# A nanobody against a bacterial nucleotidyl transferase domain

Our target is a bacterial polymerase nucleotidyl transferase domain-containing protein.

Target sequence: MDATQTTDDLVRQIVQLAHPVKVFLFGSAVRGAMTADSDIDLLVVMPDGTHRRHTAQRLYCEISNIKTAFDLVVATPSDLERHGADSSLIYQTVLKEGKLLYAV

Starting nanobody, numbered sequentially like the target: QVQLQESGGGLVQPGGSLRLSCAASGFTDDPLIQSWVRQAPGEGREWVSYIRGMTGRKYYARSVKGRFTIARDNVKNTLYLLMDSLKSDDTAVYYCARLTYDDDTDELVLHWGQGTQVTVSS

Co-folded model of the target and the binder:
């Protein structure tokens, strides 16, 4: 089981189900530990106006055949503008250290 | 009304240990992220550690990895930071923060505590 293949499949399903603007990978600071612990953190950026919680719930319910545990944060471009410029907040960490996996 | 209250800071000698606590009250939803952030005098805020909401997986900044441990107690609704092998560079105000979707507005909201001072000095 390849962590890269699992991440790619997860992103593919998110794109098909929700049509995001961008998807970032974050939270994987320890190489190798990703494959051993098998957890995936994604920031899913949806268009402004999207219901964040409902979208996250739908994705958790409808994503299938992913054996690795994953966490999603659903945000909008406006969220990133509001929070992304302040200090060492999680959004700054994602934007500075995260990996862009998808963009329209 | 939601509230985060830090405690456990103080003065400690280099090499010493402290345990910080962050009691959460008034929250009705599960957090997306629970974190510790610190701010040294004259510096910007720096993330220290966080726990993911669904999986409980823990992450640490490179500067604290191996020395600090984040933990949570879902029964007490409390987040902890166990700090060992403290250095003068760890001197800062430590804040807990919680990221949530607001139940009413669906806004993505970052909640902050008031902070607790940690001073590492010989």
């Amino acid at each position: 089981m390849d962590a890269t293949q699992t991440t790619d499949d997860l992103v593919r399903q998110i794109v098909q189900l929700a049509h995001p603007v961008k998807v970032f990978l974050f939270g994987s600071a320890v190489r190798g530990a990703m494959t051993a612990d098998s957890d995936i953190d994604l920031l899913v950026v949806m268009p402004d106006g999207t219901h964040r919680r409902h979208t996250a719930q739908r994705l958790y319910c409808e994503i299938s055949n992913i054996k690795t545990a994953f966490d999603l944060v659903v945000a909008t471009p406006s969220d990133l503008e509001r929070h992304g410029a302040d200090s060492s907040l999680i959004y700054q960490t994602v934007l500075k250290e995260g990996k862009l996996l998808y963009a329209v | 009304q939601v509230q985060l209250q830090e405690s456990g800071g103080g003065l400690v000698q280099p090499g010493g240990s402290l345990r910080l606590s962050c009691a959460a009250s008034g929250f009705t939803d599960d957090p997306l992220i629970q974190s510790w952030v610190r701010q040294a005098p004259g510096e910007g805020r720096e993330w220290v550690s966080y726990i993911r909401g669904m999986t409980g997986r823990k992450y640490y900044a490179r500067s604290v990895k191996g020395r600090f441990t984040i933990a949570r107690d879902n029964v007490k609704n409390t987040l902890y930071l166990l700090m060992d092998s403290l250095k003068s560079d760890d001197t800062a105000v430590y804040y807990c923060a919680r990221l949530t979707y607001d139940d009413d507005t669906d806004e993505l909201v970052l909640h902050w505590g008031q902070g607790t001072q940690v001073t590492v000095s010989s």

Every structure and binding outcome here comes from a prediction model, with nothing measured.

## The CDR2 and CDR3 loops

We begin with Arg57→Tyr in the binder's CDR2, which is predicted to weaken binding. Arginine makes a salt bridge with target Asp39 and a hydrogen bond to the backbone of Asp37. Tyrosine trades these for contacts with target Gly27, Ser28 and Arg31, apparently a poor exchange.

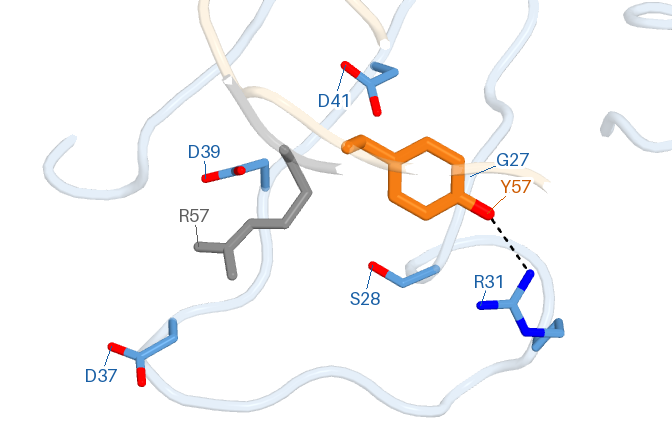
Arg57→Tyr, with the old side chain gray, the new one orange, and target residues including Arg31, Asp37 and Asp39 blue. Each close-up shows one of several predicted models, with close polar atoms joined by dashes; the text counts only contacts that most of the models share.

Nearby, Gly53→Asp is inferior by the score. Glycine only grazes target Asp71, and the aspartate cannot be placed reliably. An added acid may be unwelcome so near another.

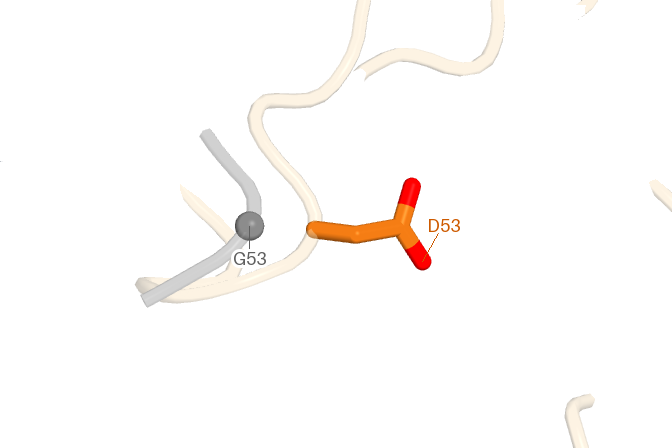
Gly53→Asp, with no target residue close enough to draw.

In CDR3, Asp106→Gly leaves predicted binding about unchanged. Aspartate hydrogen-bonds with target His51, Arg52 and Arg53 and forms a salt bridge to that Arg52, while glycine hardly reaches them. The contacts do not explain why this loss costs so little, and we keep aspartate.

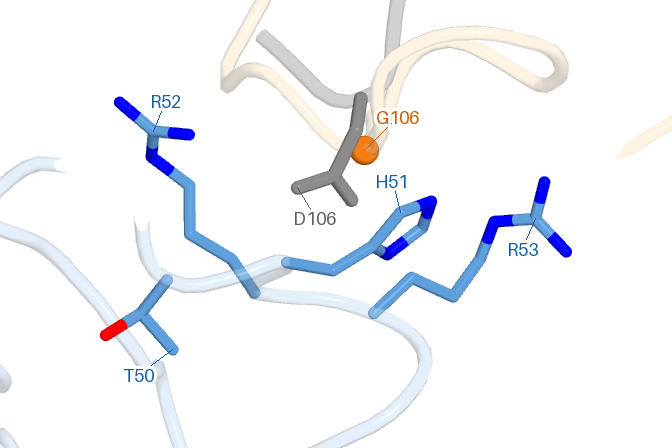
Asp106→Gly beside target His51, Arg52 and Arg53.

In the same loop, Asp103→Ser is predicted to weaken binding greatly. The salt bridge to target Arg53 disappears, and serine's placement is uncertain. That suggests this charge pair helps hold CDR3 in position.

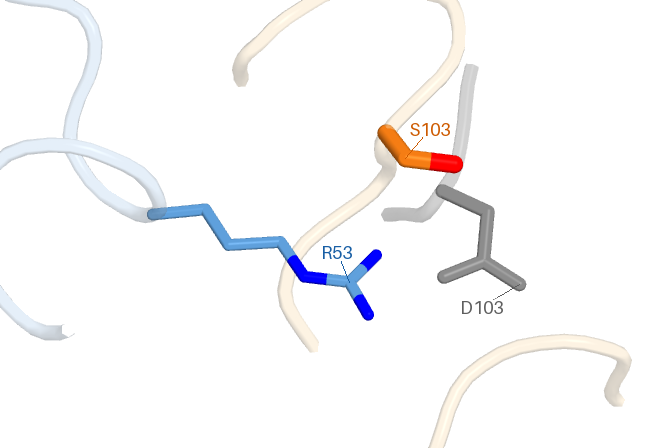
Asp103→Ser beside target Arg53.

## CDR2 and the target's aspartates

Now take two mutations together, Met54→Arg and Arg57→His. This variant is superior by the score and becomes the working design. Arg54 keeps methionine's contacts with target Tyr60 and Asp71 and adds a hydrogen bond to the backbone of Phe70. His57 rests against target Asp39 without the old salt bridge, and binder Arg52 loses its bridge to Asp71. We cannot credit either mutation alone.

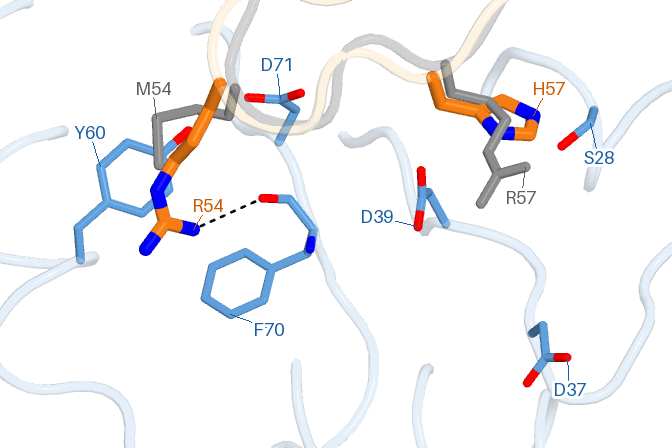
Met54→Arg and Arg57→His with target Asp39, Tyr60, Phe70 and Asp71.

From there, Arg54→Glu is predicted to weaken binding. Glutamate still meets target Tyr60 but loses the hydrogen bonds with Phe70 and Asp71, and binder Thr55 loses some packing too. Repulsion from Asp71 is a plausible cause.

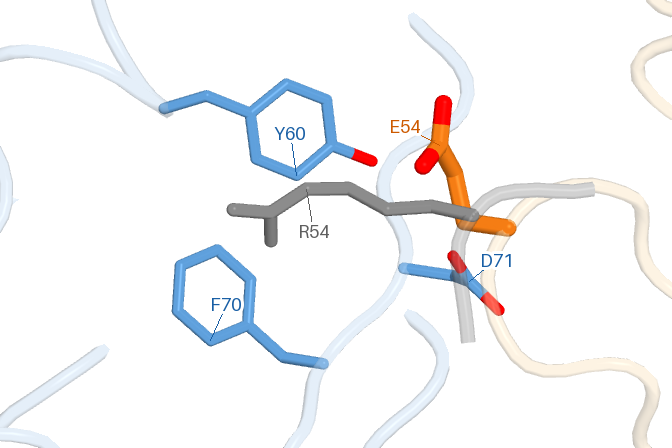
Arg54→Glu near target Tyr60, Phe70 and Asp71.

The binder mutation Arg52→Gln is far inferior by the score. Arginine lies against target Asp41 and Asp71, pairing its charge with Asp41. The shorter, neutral glutamine cannot form that pair, and the model finds no dependable position for it.

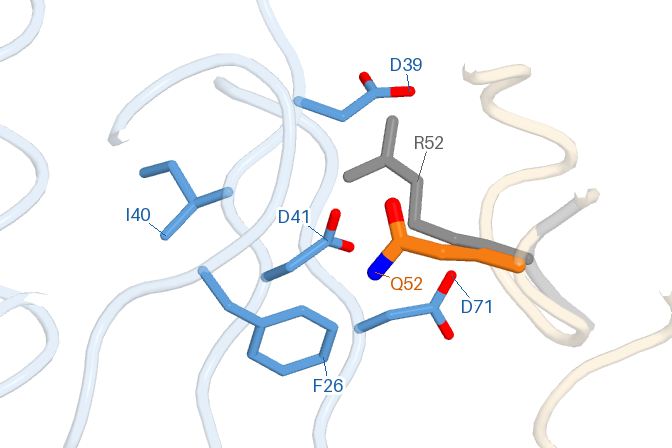
Arg52→Gln, overlaid on the earlier design's pose, with target Phe26, Asp41 and Asp71.

Farther along CDR2, Tyr59→Glu is predicted to strengthen binding, and we carry it forward. Both side chains touch target Gly27 and Ser28. Tyrosine hydrogen-bonds to target Arg31, whereas glutamate bonds to both the backbone and side chain of Ser28, and binder Tyr50 gains contact with target Ile90. These gains may outweigh the nearby negative charge of target Asp41.

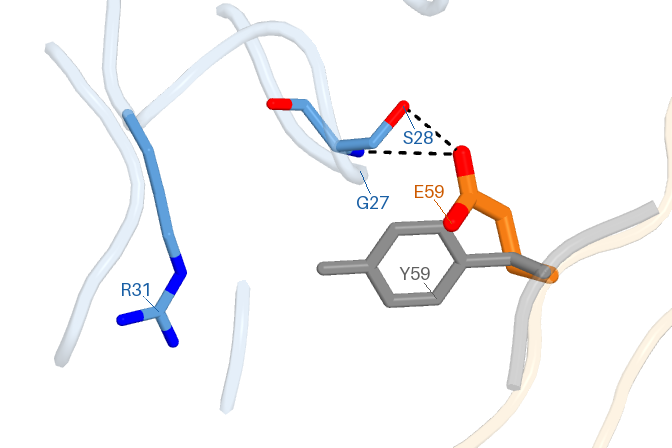
Tyr59→Glu beside target Gly27, Ser28 and Arg31.

## Along the target's strands

Back in CDR3, Tyr101→Phe is predicted to weaken binding sharply. Tyrosine sits against target Arg52, Arg53 and Val74 and hydrogen-bonds to the Val74 backbone. Phenylalanine lacks only the hydroxyl, yet its position becomes uncertain, so that bond probably anchors the ring.

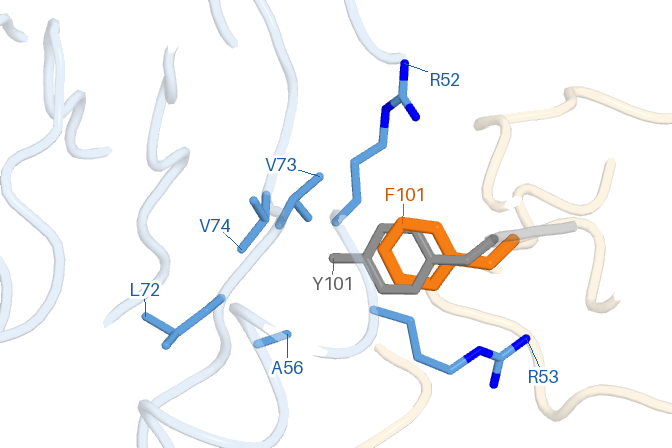
Tyr101→Phe among target Arg52, Arg53 and Val74.

Pairing Arg52→Asn with Asp103→Ser in the binder gives a variant far inferior by the score. Salt bridges to target Asp41 and Arg53 are removed, and neither new residue is placed with confidence. Since Asp103→Ser is already very costly alone, we cannot tell what asparagine contributes.

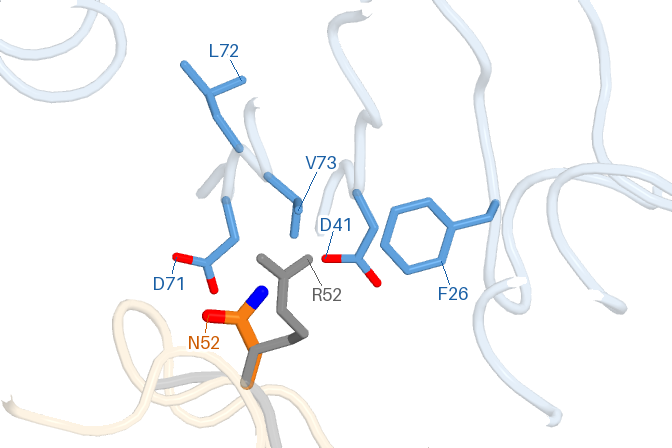
Arg52→Asn, overlaid on the earlier design's pose, with target Phe26, Asp41 and Asp71.

In CDR2, Thr55→Leu is predicted to weaken binding greatly. Threonine hydrogen-bonds to target Asp71 through both side chain and backbone. Leucine keeps the packing along target Ala69, Phe70 and Asp71 and even reaches Asp39, but both bonds vanish. Extra nonpolar surface seems no substitute for a small, well-placed hydroxyl.

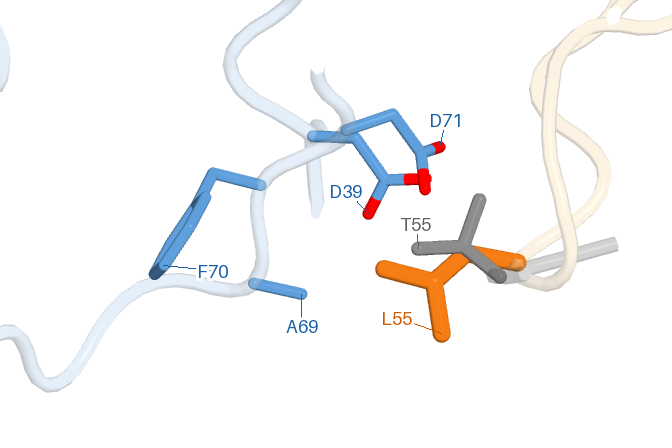
Thr55→Leu with target Asp39, Ala69, Phe70 and Asp71.

Leu108→Trp, in CDR3, comes out far inferior by the score. Leucine fits against target Val73, Asp79 and Tyr91 while its backbone bonds to Arg82 and His83. Tryptophan has no reliable placement, perhaps because its double ring is too large for the space.

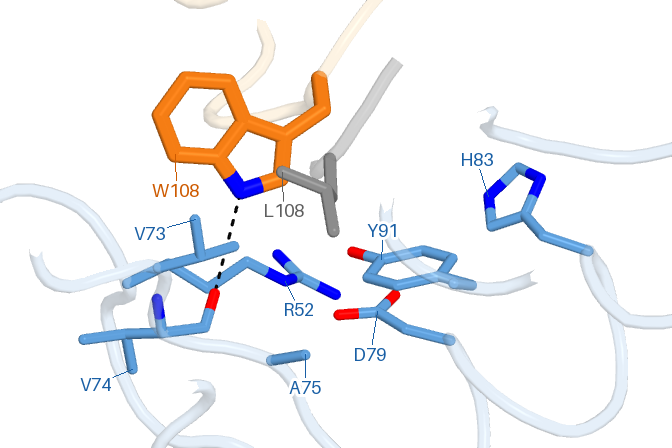
Leu108→Trp among target Val73, Asp79, His83 and Tyr91.

With Arg52→Leu in the binder, predicted binding stays about level, so the working design keeps arginine. Leucine gives up the salt bridge but still touches target Asp41 and Asp71, and adds Phe26. Compare that with glutamine: nonpolar packing appears able to compensate for the lost charge.

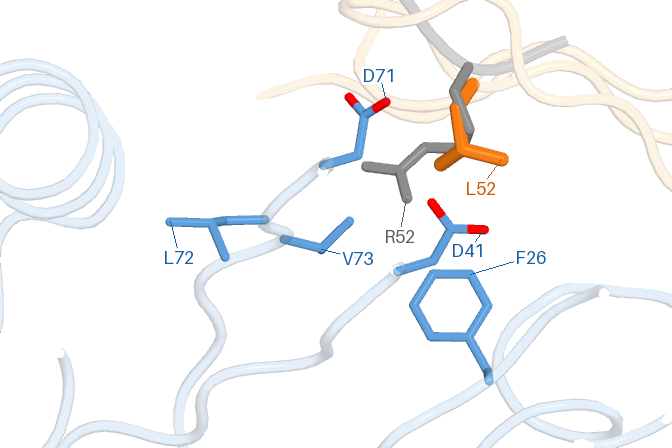
Arg52→Leu beside target Phe26, Asp41 and Asp71.

## The basic and acidic patches

His57→Arg in CDR2 together with Asp106→Glu in CDR3 is predicted to weaken binding substantially. Position 57 switches its hydrogen bond from target Asp39 to Ser28. Glu106 lacks aspartate's salt bridge to target Arg52 and its bond to the Arg53 backbone. Remember, though, that glycine is tolerated at 106, so those losses alone are a doubtful explanation.

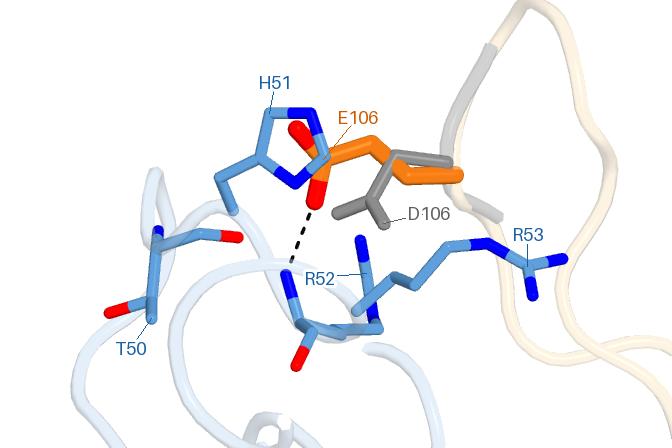
Asp106→Glu beside target His51, Arg52 and Arg53.

Combining Tyr50→His in CDR2 with Tyr101→Glu in CDR3 proves far inferior by the score. Histidine loses tyrosine's hold on target Phe26, Ile90 and Asp41. Glutamate gains a salt bridge to target Arg53 but gives up the contacts with Arg52 and Val74. Either mutation, or both, could be responsible.

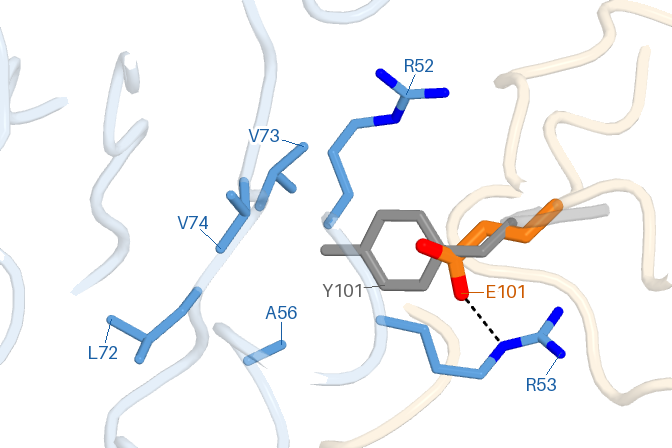
Tyr101→Glu among target Arg52, Arg53 and Val74.

Asp103→Glu in CDR3 is predicted to weaken binding. The charge is the same, but the salt bridge with target Arg53 fades to a glancing contact. One extra methylene apparently spoils the geometry.

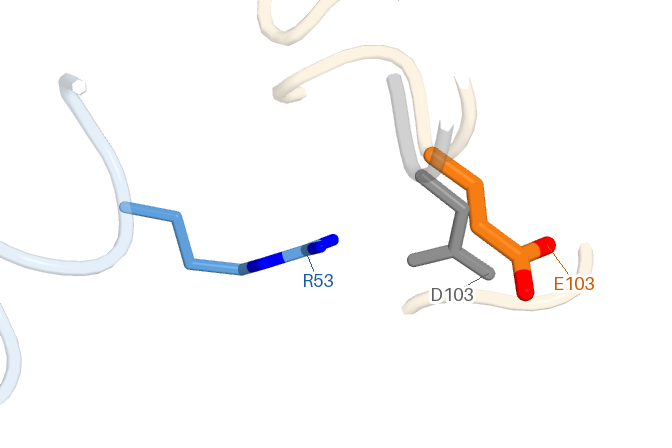
Asp103→Glu beside target Arg53.

In the binder's CDR2, Arg52→Met is predicted to strengthen binding and joins the working design. Like leucine, methionine loses the salt bridge, stays against target Asp41 and Asp71, and reaches Phe26. Its flexible, unbranched chain may fit there more easily. Other contacts shift too: framework Trp47 gains target Gln92 and Thr93, while binder Tyr50 trades target Ile90 for Leu89 and loses its bond to Asp41.

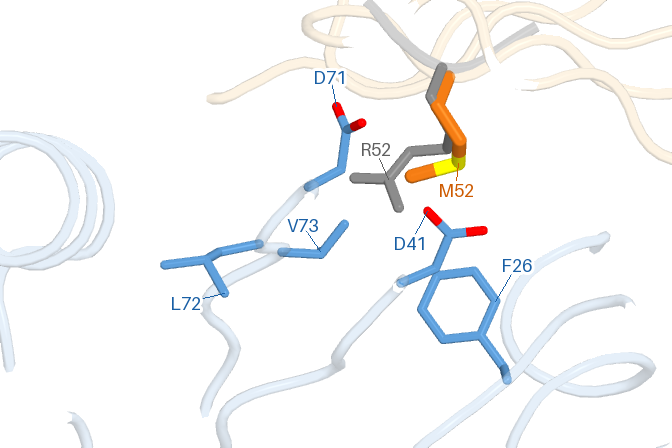
Arg52→Met beside target Phe26, Asp41 and Asp71.

Over in CDR1, Asp29→Glu is about equal by the score, so aspartate stays. Its salt bridge to target Arg53 gives way to a faint contact with glutamate. This pairing seems less important than the one Asp103 makes with the same arginine.

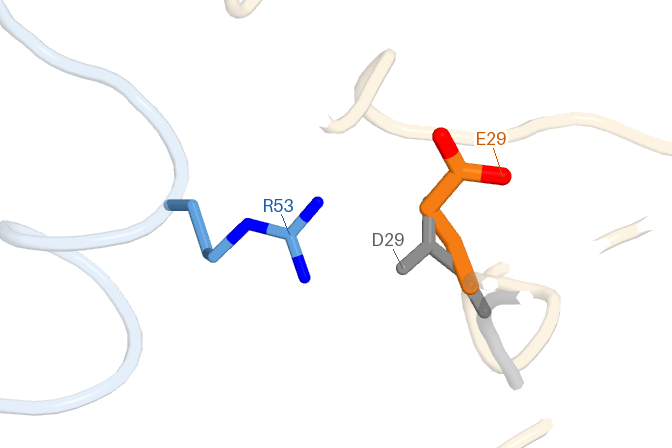
Asp29→Glu beside target Arg53.

In CDR2, His57→Lys with Glu59→Tyr leaves predicted binding much the same, and neither is kept. Lysine stays against target Asp39 but lacks histidine's hydrogen bond, now made to Asp41. Tyrosine loses glutamate's bonds to target Ser28 and its salt bridge with Arg31, but replaces the repulsion near Asp41 with a hydrogen bond. The effects may cancel.

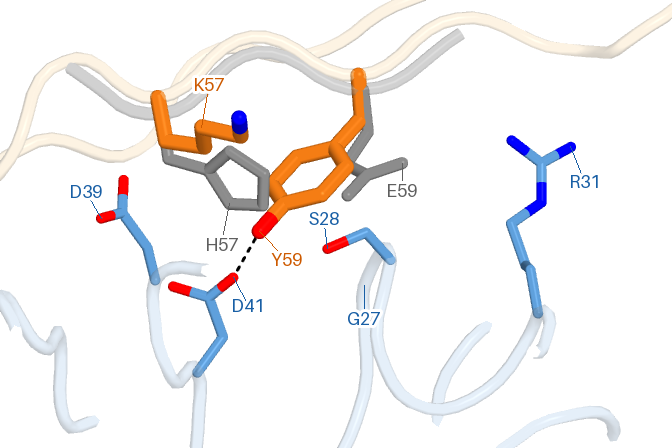
His57→Lys and Glu59→Tyr with target Ser28, Arg31, Asp39 and Asp41.

## The whole interface

The best design carries Arg52→Met, Met54→Arg, Arg57→His and Tyr59→Glu, all in CDR2. It is far superior to the start by the score, and its interface is predicted with confidence.

Final sequence: QVQLQESGGGLVQPGGSLRLSCAASGFTDDPLIQSWVRQAPGEGREWVSYIMGRTGHKEYARSVKGRFTIARDNVKNTLYLLMDSLKSDDTAVYYCARLTYDDDTDELVLHWGQGTQVTVSS

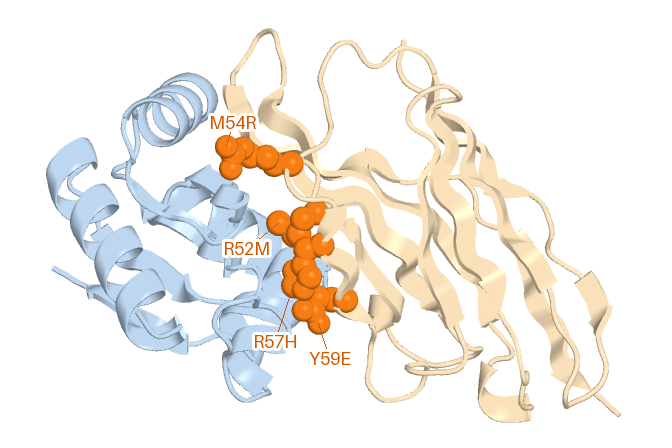
The final complex, with the target pale blue, the binder pale orange, and side chains that differ from the start as orange spheres.

So what does this target want from a binder? Around its basic patch, Arg52 and Arg53, the predictions favor a short acid at binder position 103 and a tyrosine at 101 whose hydroxyl reaches the Val74 backbone. Nearby, they prefer leucine at 108 to bulky tryptophan. Binder positions 29 and 106 each tolerate a substitution despite losing a salt bridge.

On the acidic side, they favor Thr55 for its hydrogen bonds to target Asp71, and methionine at 52 for packing against target Phe26. Arg54 and His57 are favored as a pair. Glu59 suits target Ser28, although tyrosine does about as well alongside Lys57.

The predictions argue against acids at binder positions 53 and 54, glutamine at 52, tyrosine at 57, a longer acid at 103, and losing the hydroxyl at 55 or 101. Matching charge appears to be only part of the task, because side-chain length and hydrogen-bond placement matter too.